# Tuning a nanobody's CDR3 against Mediator subunit 26

The target's only tryptophan sits in a helix, at a site where nonpolar side chains lie among lysines and arginines. The protein is Mediator of RNA polymerase II transcription subunit 26 from Obtectomera, possibly just one domain of it, and the binder is a 126-residue nanobody.

Target sequence: MSNNAHELSNRLLNALDNNYNVVDMHTVNEIISVLERINITKELLETTRLGKHVNELRRKTTDPTLARRAKVLVKRWRDLVIPSVASPGHTGTMIN

Starting nanobody: QVQLVESGGGLVQAGDSLRLSCAASGRTSSIEGAAWFRQAPGKEREFVAAIRWSDGITYYADSVRGRFTISKDNAKNTVNLRMNSLKSEDTAIYYCAADTNPVTEDSKYTWDYQYWGQGTQVTVSS

A model of the two together, with the target as the first chain:
Amino acid sequence: MSNNAHELSNRLLNALDNNYNVVDMHTVNEIISVLERINITKELLETTRLGKHVNELRRKTTDPTLARRAKVLVKRWRDLVIPSVASPGHTGTMIN
Amino acid sequence: QVQLVESGGGLVQAGDSLRLSCAASGRTSSIEGAAWFRQAPGKEREFVAAIRWSDGITYYADSVRGRFTISKDNAKNTVNLRMNSLKSEDTAIYYCAADTNPVTEDSKYTWDYQYWGQGTQVTVSS
């Protein structure tokens, strides 16, 4: 299995349909497990758009375990690009 | 594919107003959301404002709320940023961005947008 971030992103997207619904849960779980273990640079996150893809997966999945894992990943990656600050609500700054 | 071109940047004094425009061309019917980001020298590109295409709902960074207005013109395929009460900290390159997914309150990261313009410089002197 490849640890190349671009390959991981492509394999993840191929396991999803155009609306981010899971088509191949085994592959999704495999890719998420790899993503949890590697240190992706912010440059790679931006070029692969993994932050977008995994957040959409989190929003769409009906599997609560997968949603929780995706939420943790997205938060970790957002902290790399824009340091996290507790959100006070919908004031127009979306830090988290 | 979509191409975005910003215009309207320039040198202004603090307190002035300025209007940026972003012209979209190509497969513009696929656009479901747009935004403005900015990048000051030595800083990361940061979110300014976003607009959802379907219903026109807008989101703003706290630093610009009440001073900046994002809007769209579907007939001209443009996204505009009206900037009032400009401050020296607003000095930056301003980038137009767009995506094929609708924007939400979470859509404040560079990876949320697939298409980008090349930027227009805004310089606010004190």
């Amino acid at each position: 299995m490849s640890n190349n971030a671009h390959e991981l992103s492509n394999r993840l997207l191929n396991a999803l349909d155009n609306n981010y619904n899971v088509v191949d849960m085994h592959t999704v779980n495999e890719i998420i497990s790899v993503l949890e273990r590697i240190n992706i640079t912010k440059e790679l996150l931006e070029t692969t758009r993994l932050g977008k893809h995994v957040n959409e997966l989190r929003r769409k999945t009906t599997d609560p375990t997968l949603a929780r894992r995706a939420k943790v990943l997205v938060k970790r990656w957002r902290d790399l690009v824009i340091p996290s600050v507790a959100s006070p609500g919908h004031t127009g700054t979306m830090i988290n | 594919q979509v191409q975005l071109v910003e215009s309207g940047g320039g040198l202004v004094q603090a307190g002035d107003s300025l209007r940026l425009s972003c012209a979209a061309s190509g497969r513009t019917s696929s656009i479901e959301g747009a935004a403005w980001f900015r990048q000051a020298p030595g800083k990361e590109r940061e979110f300014v404002a976003a607009i959802r295409w379907s219903d026109g709902i807008t989101y703003y960074a706290d630093s610009v709320r009440g001073r900046f207005t994002i809007s769209k013109d579907n007939a001209k395929n443009t996204v505009n940023l009206r900037m009032n009460s400009l401050k020296s900290e607003d000095t930056a390159i301003y980038y137009c961005a767009a995506d094929t997914n609708p924007v939400t309150e979470d859509s404040k990261y560079t990876w949320d947008y697939q298409y980008w313009g090349q930027g227009t410089q805004v310089t606010v002197s004190s």

Numbering is sequential along each chain, so it does not follow an antibody scheme. All structures and binding outcomes here are predictions, with no experimental measurements behind them.

At the start, the binder's Trp111 rests against the target's Trp77 and nearby residues. Binder Asp99 and Asp106 pair with basic side chains, and framework Glu44 pairs with target Lys42. All the mutations below are in CDR3, and each candidate is built on and compared with the baseline, the best design so far.

## Around the target's basic residues

The first candidate carries Y113L, and predicted affinity falls sharply. Binder Tyr113 only grazes target Arg49, yet the leucine version cannot be placed on the target with confidence. So faint a contact does not explain the loss. The tyrosine may instead help hold CDR3 in shape.

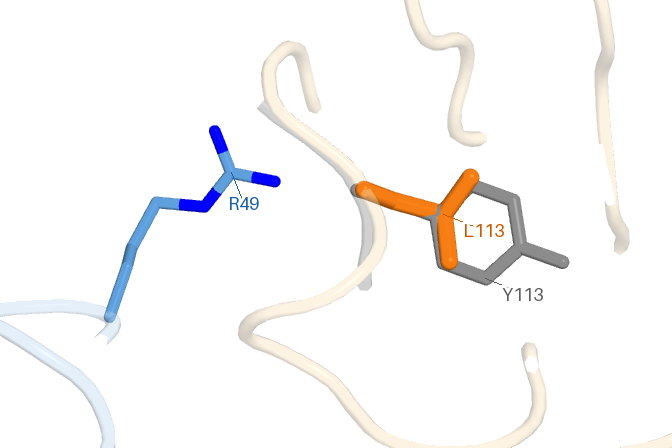
Y113L overlaid on the baseline pose near Arg49, with the old side chain in gray, the new one in orange and target residues in blue. Here and below, any dashes link polar atoms that lie close in one sampled model; the text goes by what most predictions agree on, which may be fewer bonds.

With D106S and Y109F together, predicted binding is greatly reduced. In the baseline, Asp106 forms salt bridges with target Arg58 and Arg78, while Tyr109 lies against Arg78 and Ile82. The candidate has no reliable pose. Losing the charge is a plausible cause, but its effect cannot be separated from losing the tyrosine hydroxyl.

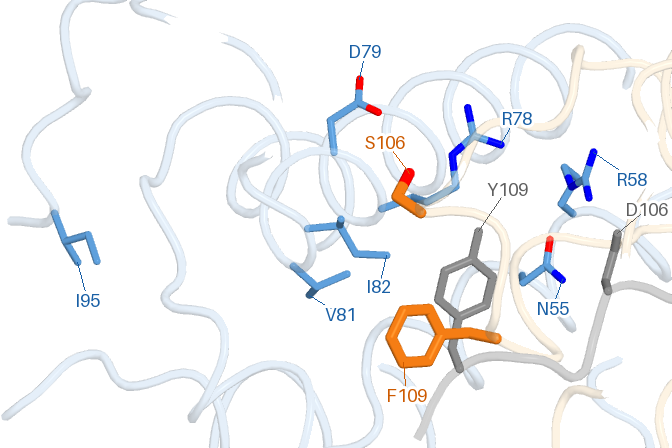
D106S and Y109F, with target residues including Arg58, Arg78 and Ile82.

E105M underperforms in silico, so the starting design stays. Glu105 has no consistent contact with the target, and the methionine version docks uncertainly. Contacts offer no explanation, though a negative charge might help from a distance near such a basic surface.

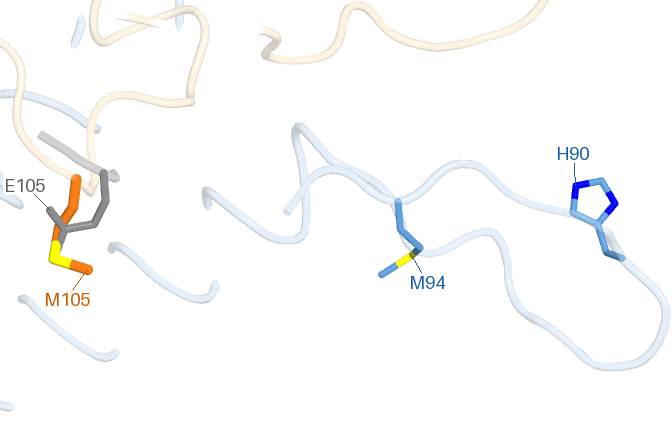
E105M, with target His90 and Met94.

Next is D99W, which is predicted to bind far worse. Asp99 bridges to target Arg49 and Lys52, and with tryptophan there no dependable pose emerges. A bulky, neutral ring cannot form those salt bridges and may also crowd the site.

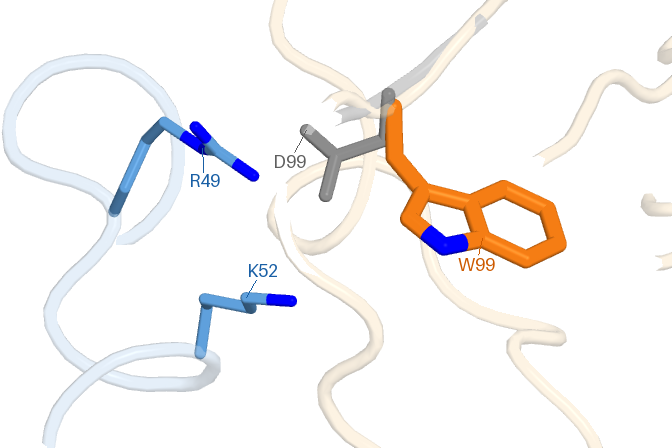
D99W overlaid on the baseline pose beside target Arg49 and Lys52.

## Target Glu46 and the neighboring arginines

With T110K, predicted affinity increases. Thr110 makes a hydrogen bond to target Glu46, whereas lysine lies along that glutamate and forms a salt bridge with it. A long, positive side chain appears to suit this acidic spot in an otherwise largely basic site. This candidate becomes the baseline.

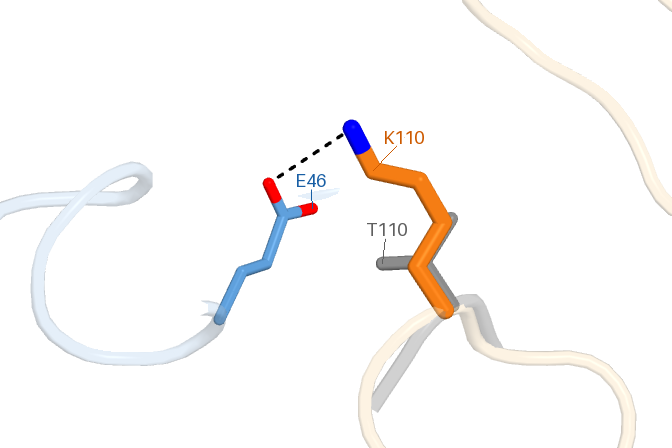
T110K beside target Glu46.

The pair D99E and D106E comes next, and predicted binding is improved. Position 99 keeps its salt bridge to target Arg49. In the current baseline, Asp106 bridges to Arg58, Arg59 and Arg78 and also packs against Arg78. Glu106 keeps the bridges to Arg58 and Arg78 and adds a hydrogen bond to Asn55.

Glutamate carries the same charge on a longer arm, which may give better geometry, but neither mutation can be credited alone. Both join Lys110 in the baseline.

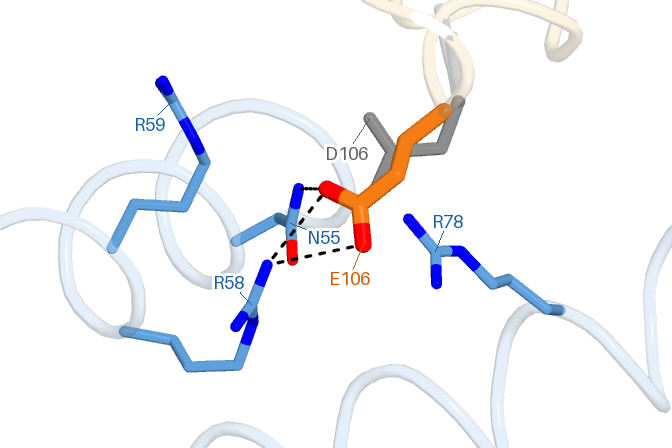
D106E, with target Asn55, Arg58, Arg59 and Arg78.

K110R leaves predicted binding essentially unchanged. Arginine lies against target Glu46 and pairs with its charge just as lysine does, suggesting that either long cation will serve. The baseline keeps lysine.

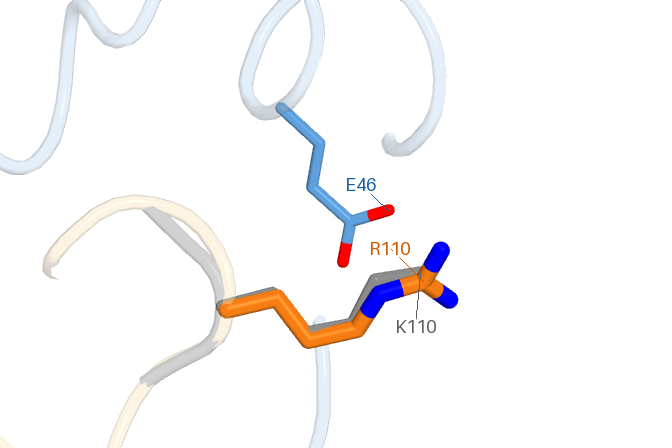
K110R beside target Glu46, with the baseline binder overlaid on the candidate's pose.

For Y113S, predicted affinity decreases steeply. The light touch on target Arg49 gives way to an uncertain pose. Since neither hydrophobic leucine nor small, hydroxyl-bearing serine substitutes for tyrosine, the aromatic ring may be what matters.

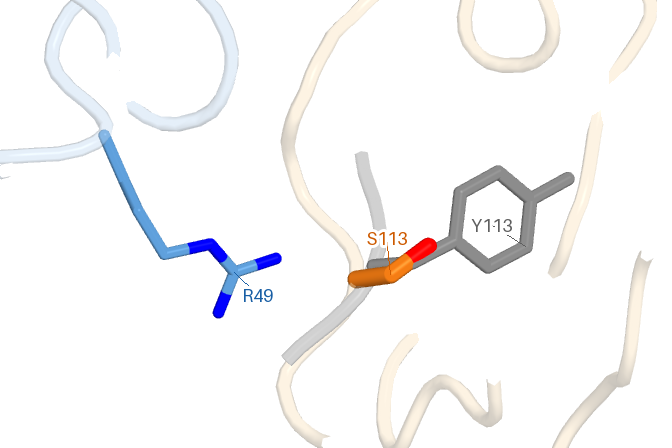
Y113S overlaid on the baseline pose near target Arg49.

The K110V candidate is predicted to bind much worse. Valine cannot make lysine's salt bridge with target Glu46, and the binder has no trustworthy placement. Valine is about the size of the original threonine but cannot offer its hydrogen bond either, so Glu46 probably needs a polar partner, ideally a charged one.

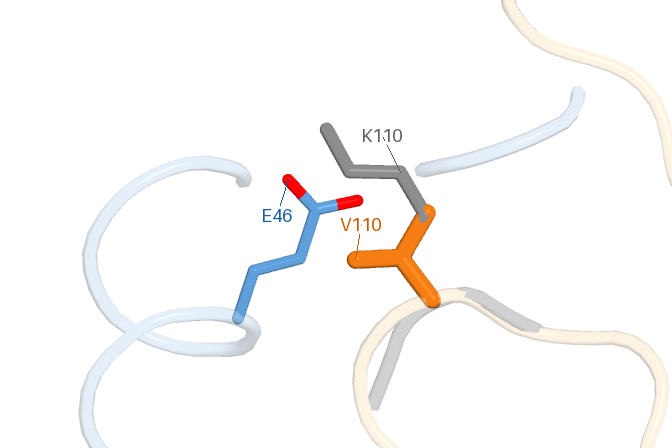
K110V overlaid on the baseline pose beside target Glu46.

Combining T104N with Y113Q makes predicted affinity fall a long way. Thr104 only brushes target Arg59, as Tyr113 does Arg49, and the candidate's pose is unresolved. The result fits the earlier sensitivity at position 113, although T104N could contribute too.

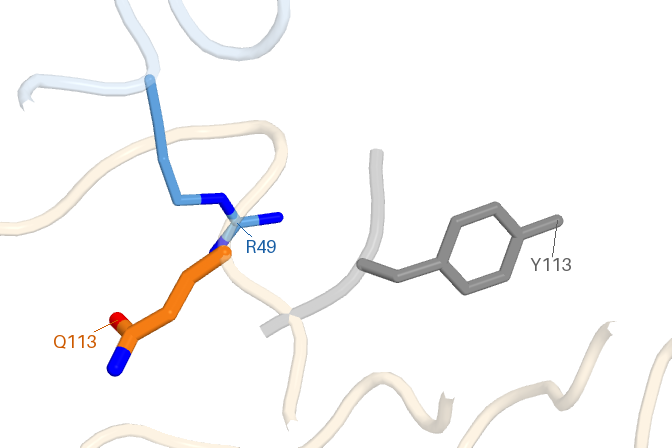
Y113Q overlaid on the baseline pose near target Arg49.

## Target Lys52 and the patch around Trp77

With N101D, predicted binding is strongly reduced. Asn101 rests against target Lys52, and aspartate turns that contact into a salt bridge, but the binder's pose shifts as well. The new charge may draw the loop away from a better arrangement, so a salt bridge that looks attractive locally can come with a worse interface overall.

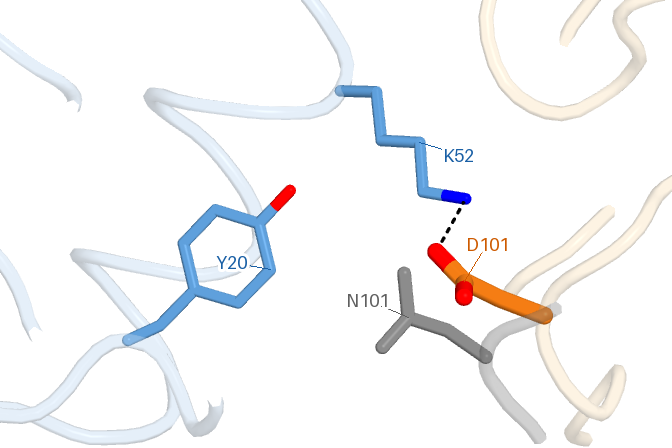
N101D, with target Tyr20 and Lys52.

N101M plus P102Q underperforms by a wide margin in silico. In the baseline, Asn101 packs against target Lys52 and Pro102 just skims it, while the candidate settles into no clear pose. Removing proline may loosen the loop, so this result says little about methionine alone.

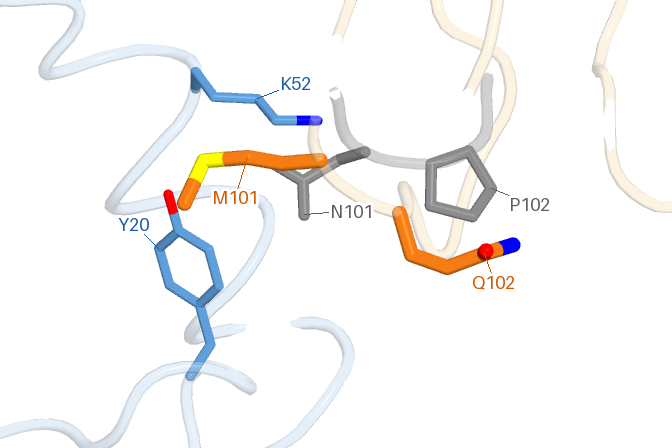
N101M and P102Q overlaid on the baseline pose near target Tyr20 and Lys52.

W111F brings a large decrease in predicted affinity. The binder's Trp111 nestles among target Leu45, Gly51, Lys52, Trp77, Arg78 and Val81, with a backbone hydrogen bond to Arg49. With phenylalanine, the pose is no longer credible. The smaller ring probably covers too little of this patch, where the hydrocarbon stems of lysine and arginine can add to the nonpolar surface.

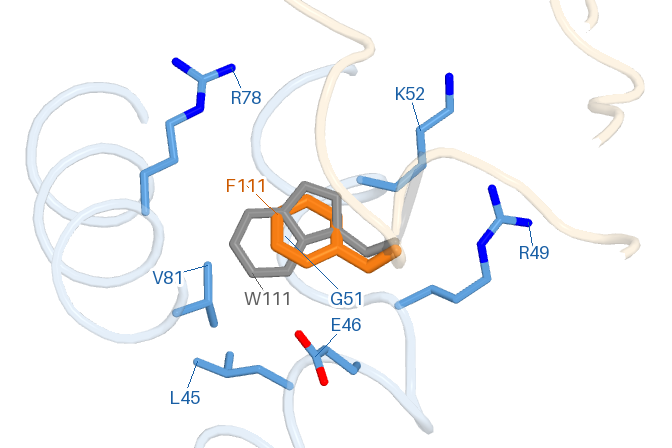
W111F overlaid on the baseline pose, with target residues including Leu45, Lys52, Arg78 and Val81.

The N101Y candidate outperforms the baseline in silico. Where asparagine packs only against target Lys52, tyrosine also reaches Tyr20 and Glu56. Elsewhere, binder Trp111 gains packing against Arg49. A broad, uncharged ring seems to use this surface better than the short asparagine or aspartate. Tyr101 is carried forward.

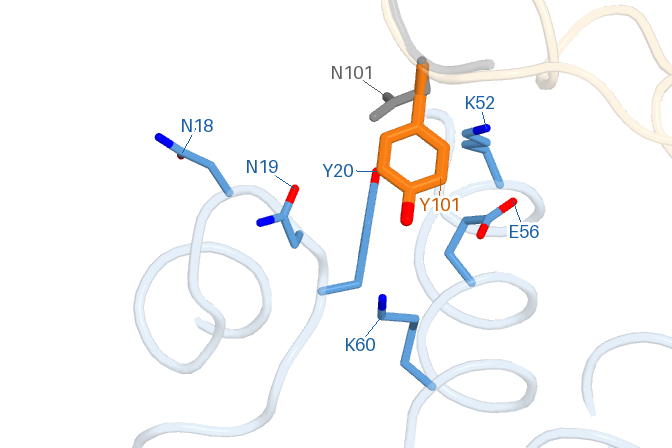
N101Y, with target residues including Tyr20, Lys52 and Glu56.

With W111V, predicted affinity drops heavily. Tryptophan spans the target from Leu45 and Arg49 to Trp77 and Val81, whereas the valine version has no convincing pose. Hydrophobicity without enough size appears insufficient here.

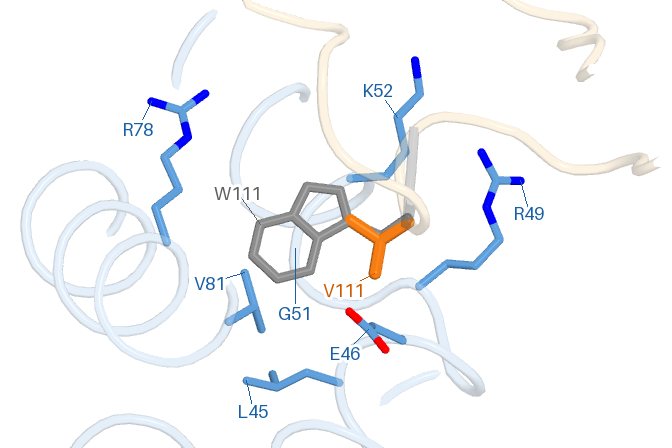
W111V overlaid on the baseline pose, with target residues including Leu45, Arg49 and Val81.

W111Y is predicted to bind far worse than the baseline. Tryptophan's wide contact with the same patch is again replaced by an unreliable placement. Tyrosine restores an aromatic ring and adds a hydroxyl, but like phenylalanine and valine it lacks the fused indole, whose size and shape are the likely requirement.

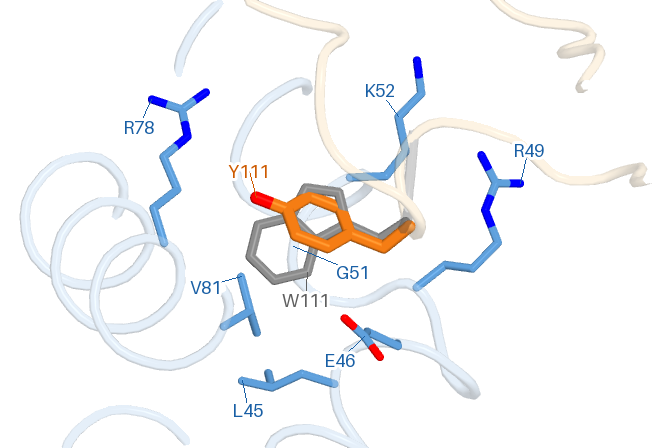
W111Y overlaid on the baseline pose, with target residues including Leu45, Lys52 and Arg78.

## What the target wants from a binder

The best design overall carries D99E, N101Y, D106E and T110K. It is predicted to bind far better than the starting nanobody, and its modelled interface is confident.

Final nanobody: QVQLVESGGGLVQAGDSLRLSCAASGRTSSIEGAAWFRQAPGKEREFVAAIRWSDGITYYADSVRGRFTISKDNAKNTVNLRMNSLKSEDTAIYYCAAETYPVTEESKYKWDYQYWGQGTQVTVSS

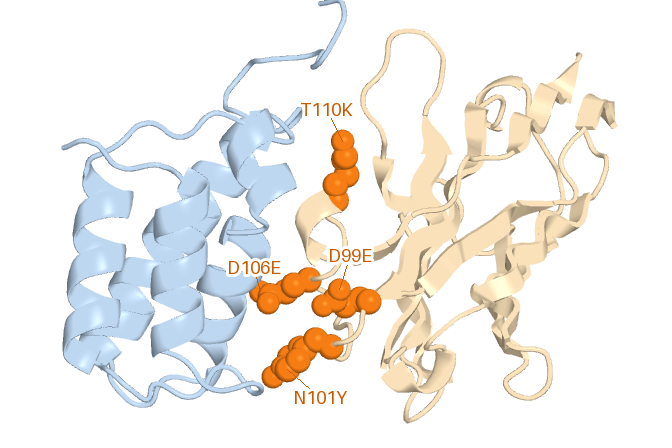
The final complex, with the target in pale blue, the binder in pale orange and the side chains that differ from the start as orange spheres.

The predictions favor a tryptophan at binder position 111, covering the patch around target Leu45, Trp77 and Val81, with matched charges around it. Positions 99 and 106 favor acids, with glutamate at both preferred over aspartate at both. In the final model, Glu99 pairs with target Arg49 and Lys52, while Glu106 pairs with Arg58, Arg59 and Arg78 and hydrogen-bonds to Asn55. Position 110 favors lysine or arginine facing target Glu46, and position 101 favors tyrosine against Tyr20, Lys52 and Glu56.

The binder's Tyr109 lies on target Arg78, Val81 and Ile82, its Asp112 makes a backbone hydrogen bond to Arg49, and its Glu44 pairs with Lys42. None of these is mutated alone, so their individual importance remains open.

The predictions argue against shrinking Trp111, removing the acid at 99 and probably at 106, or placing valine at 110 or aspartate at 101. They also favor keeping Tyr113 and Glu105, which make little or no direct contact yet tolerate none of the replacements tried.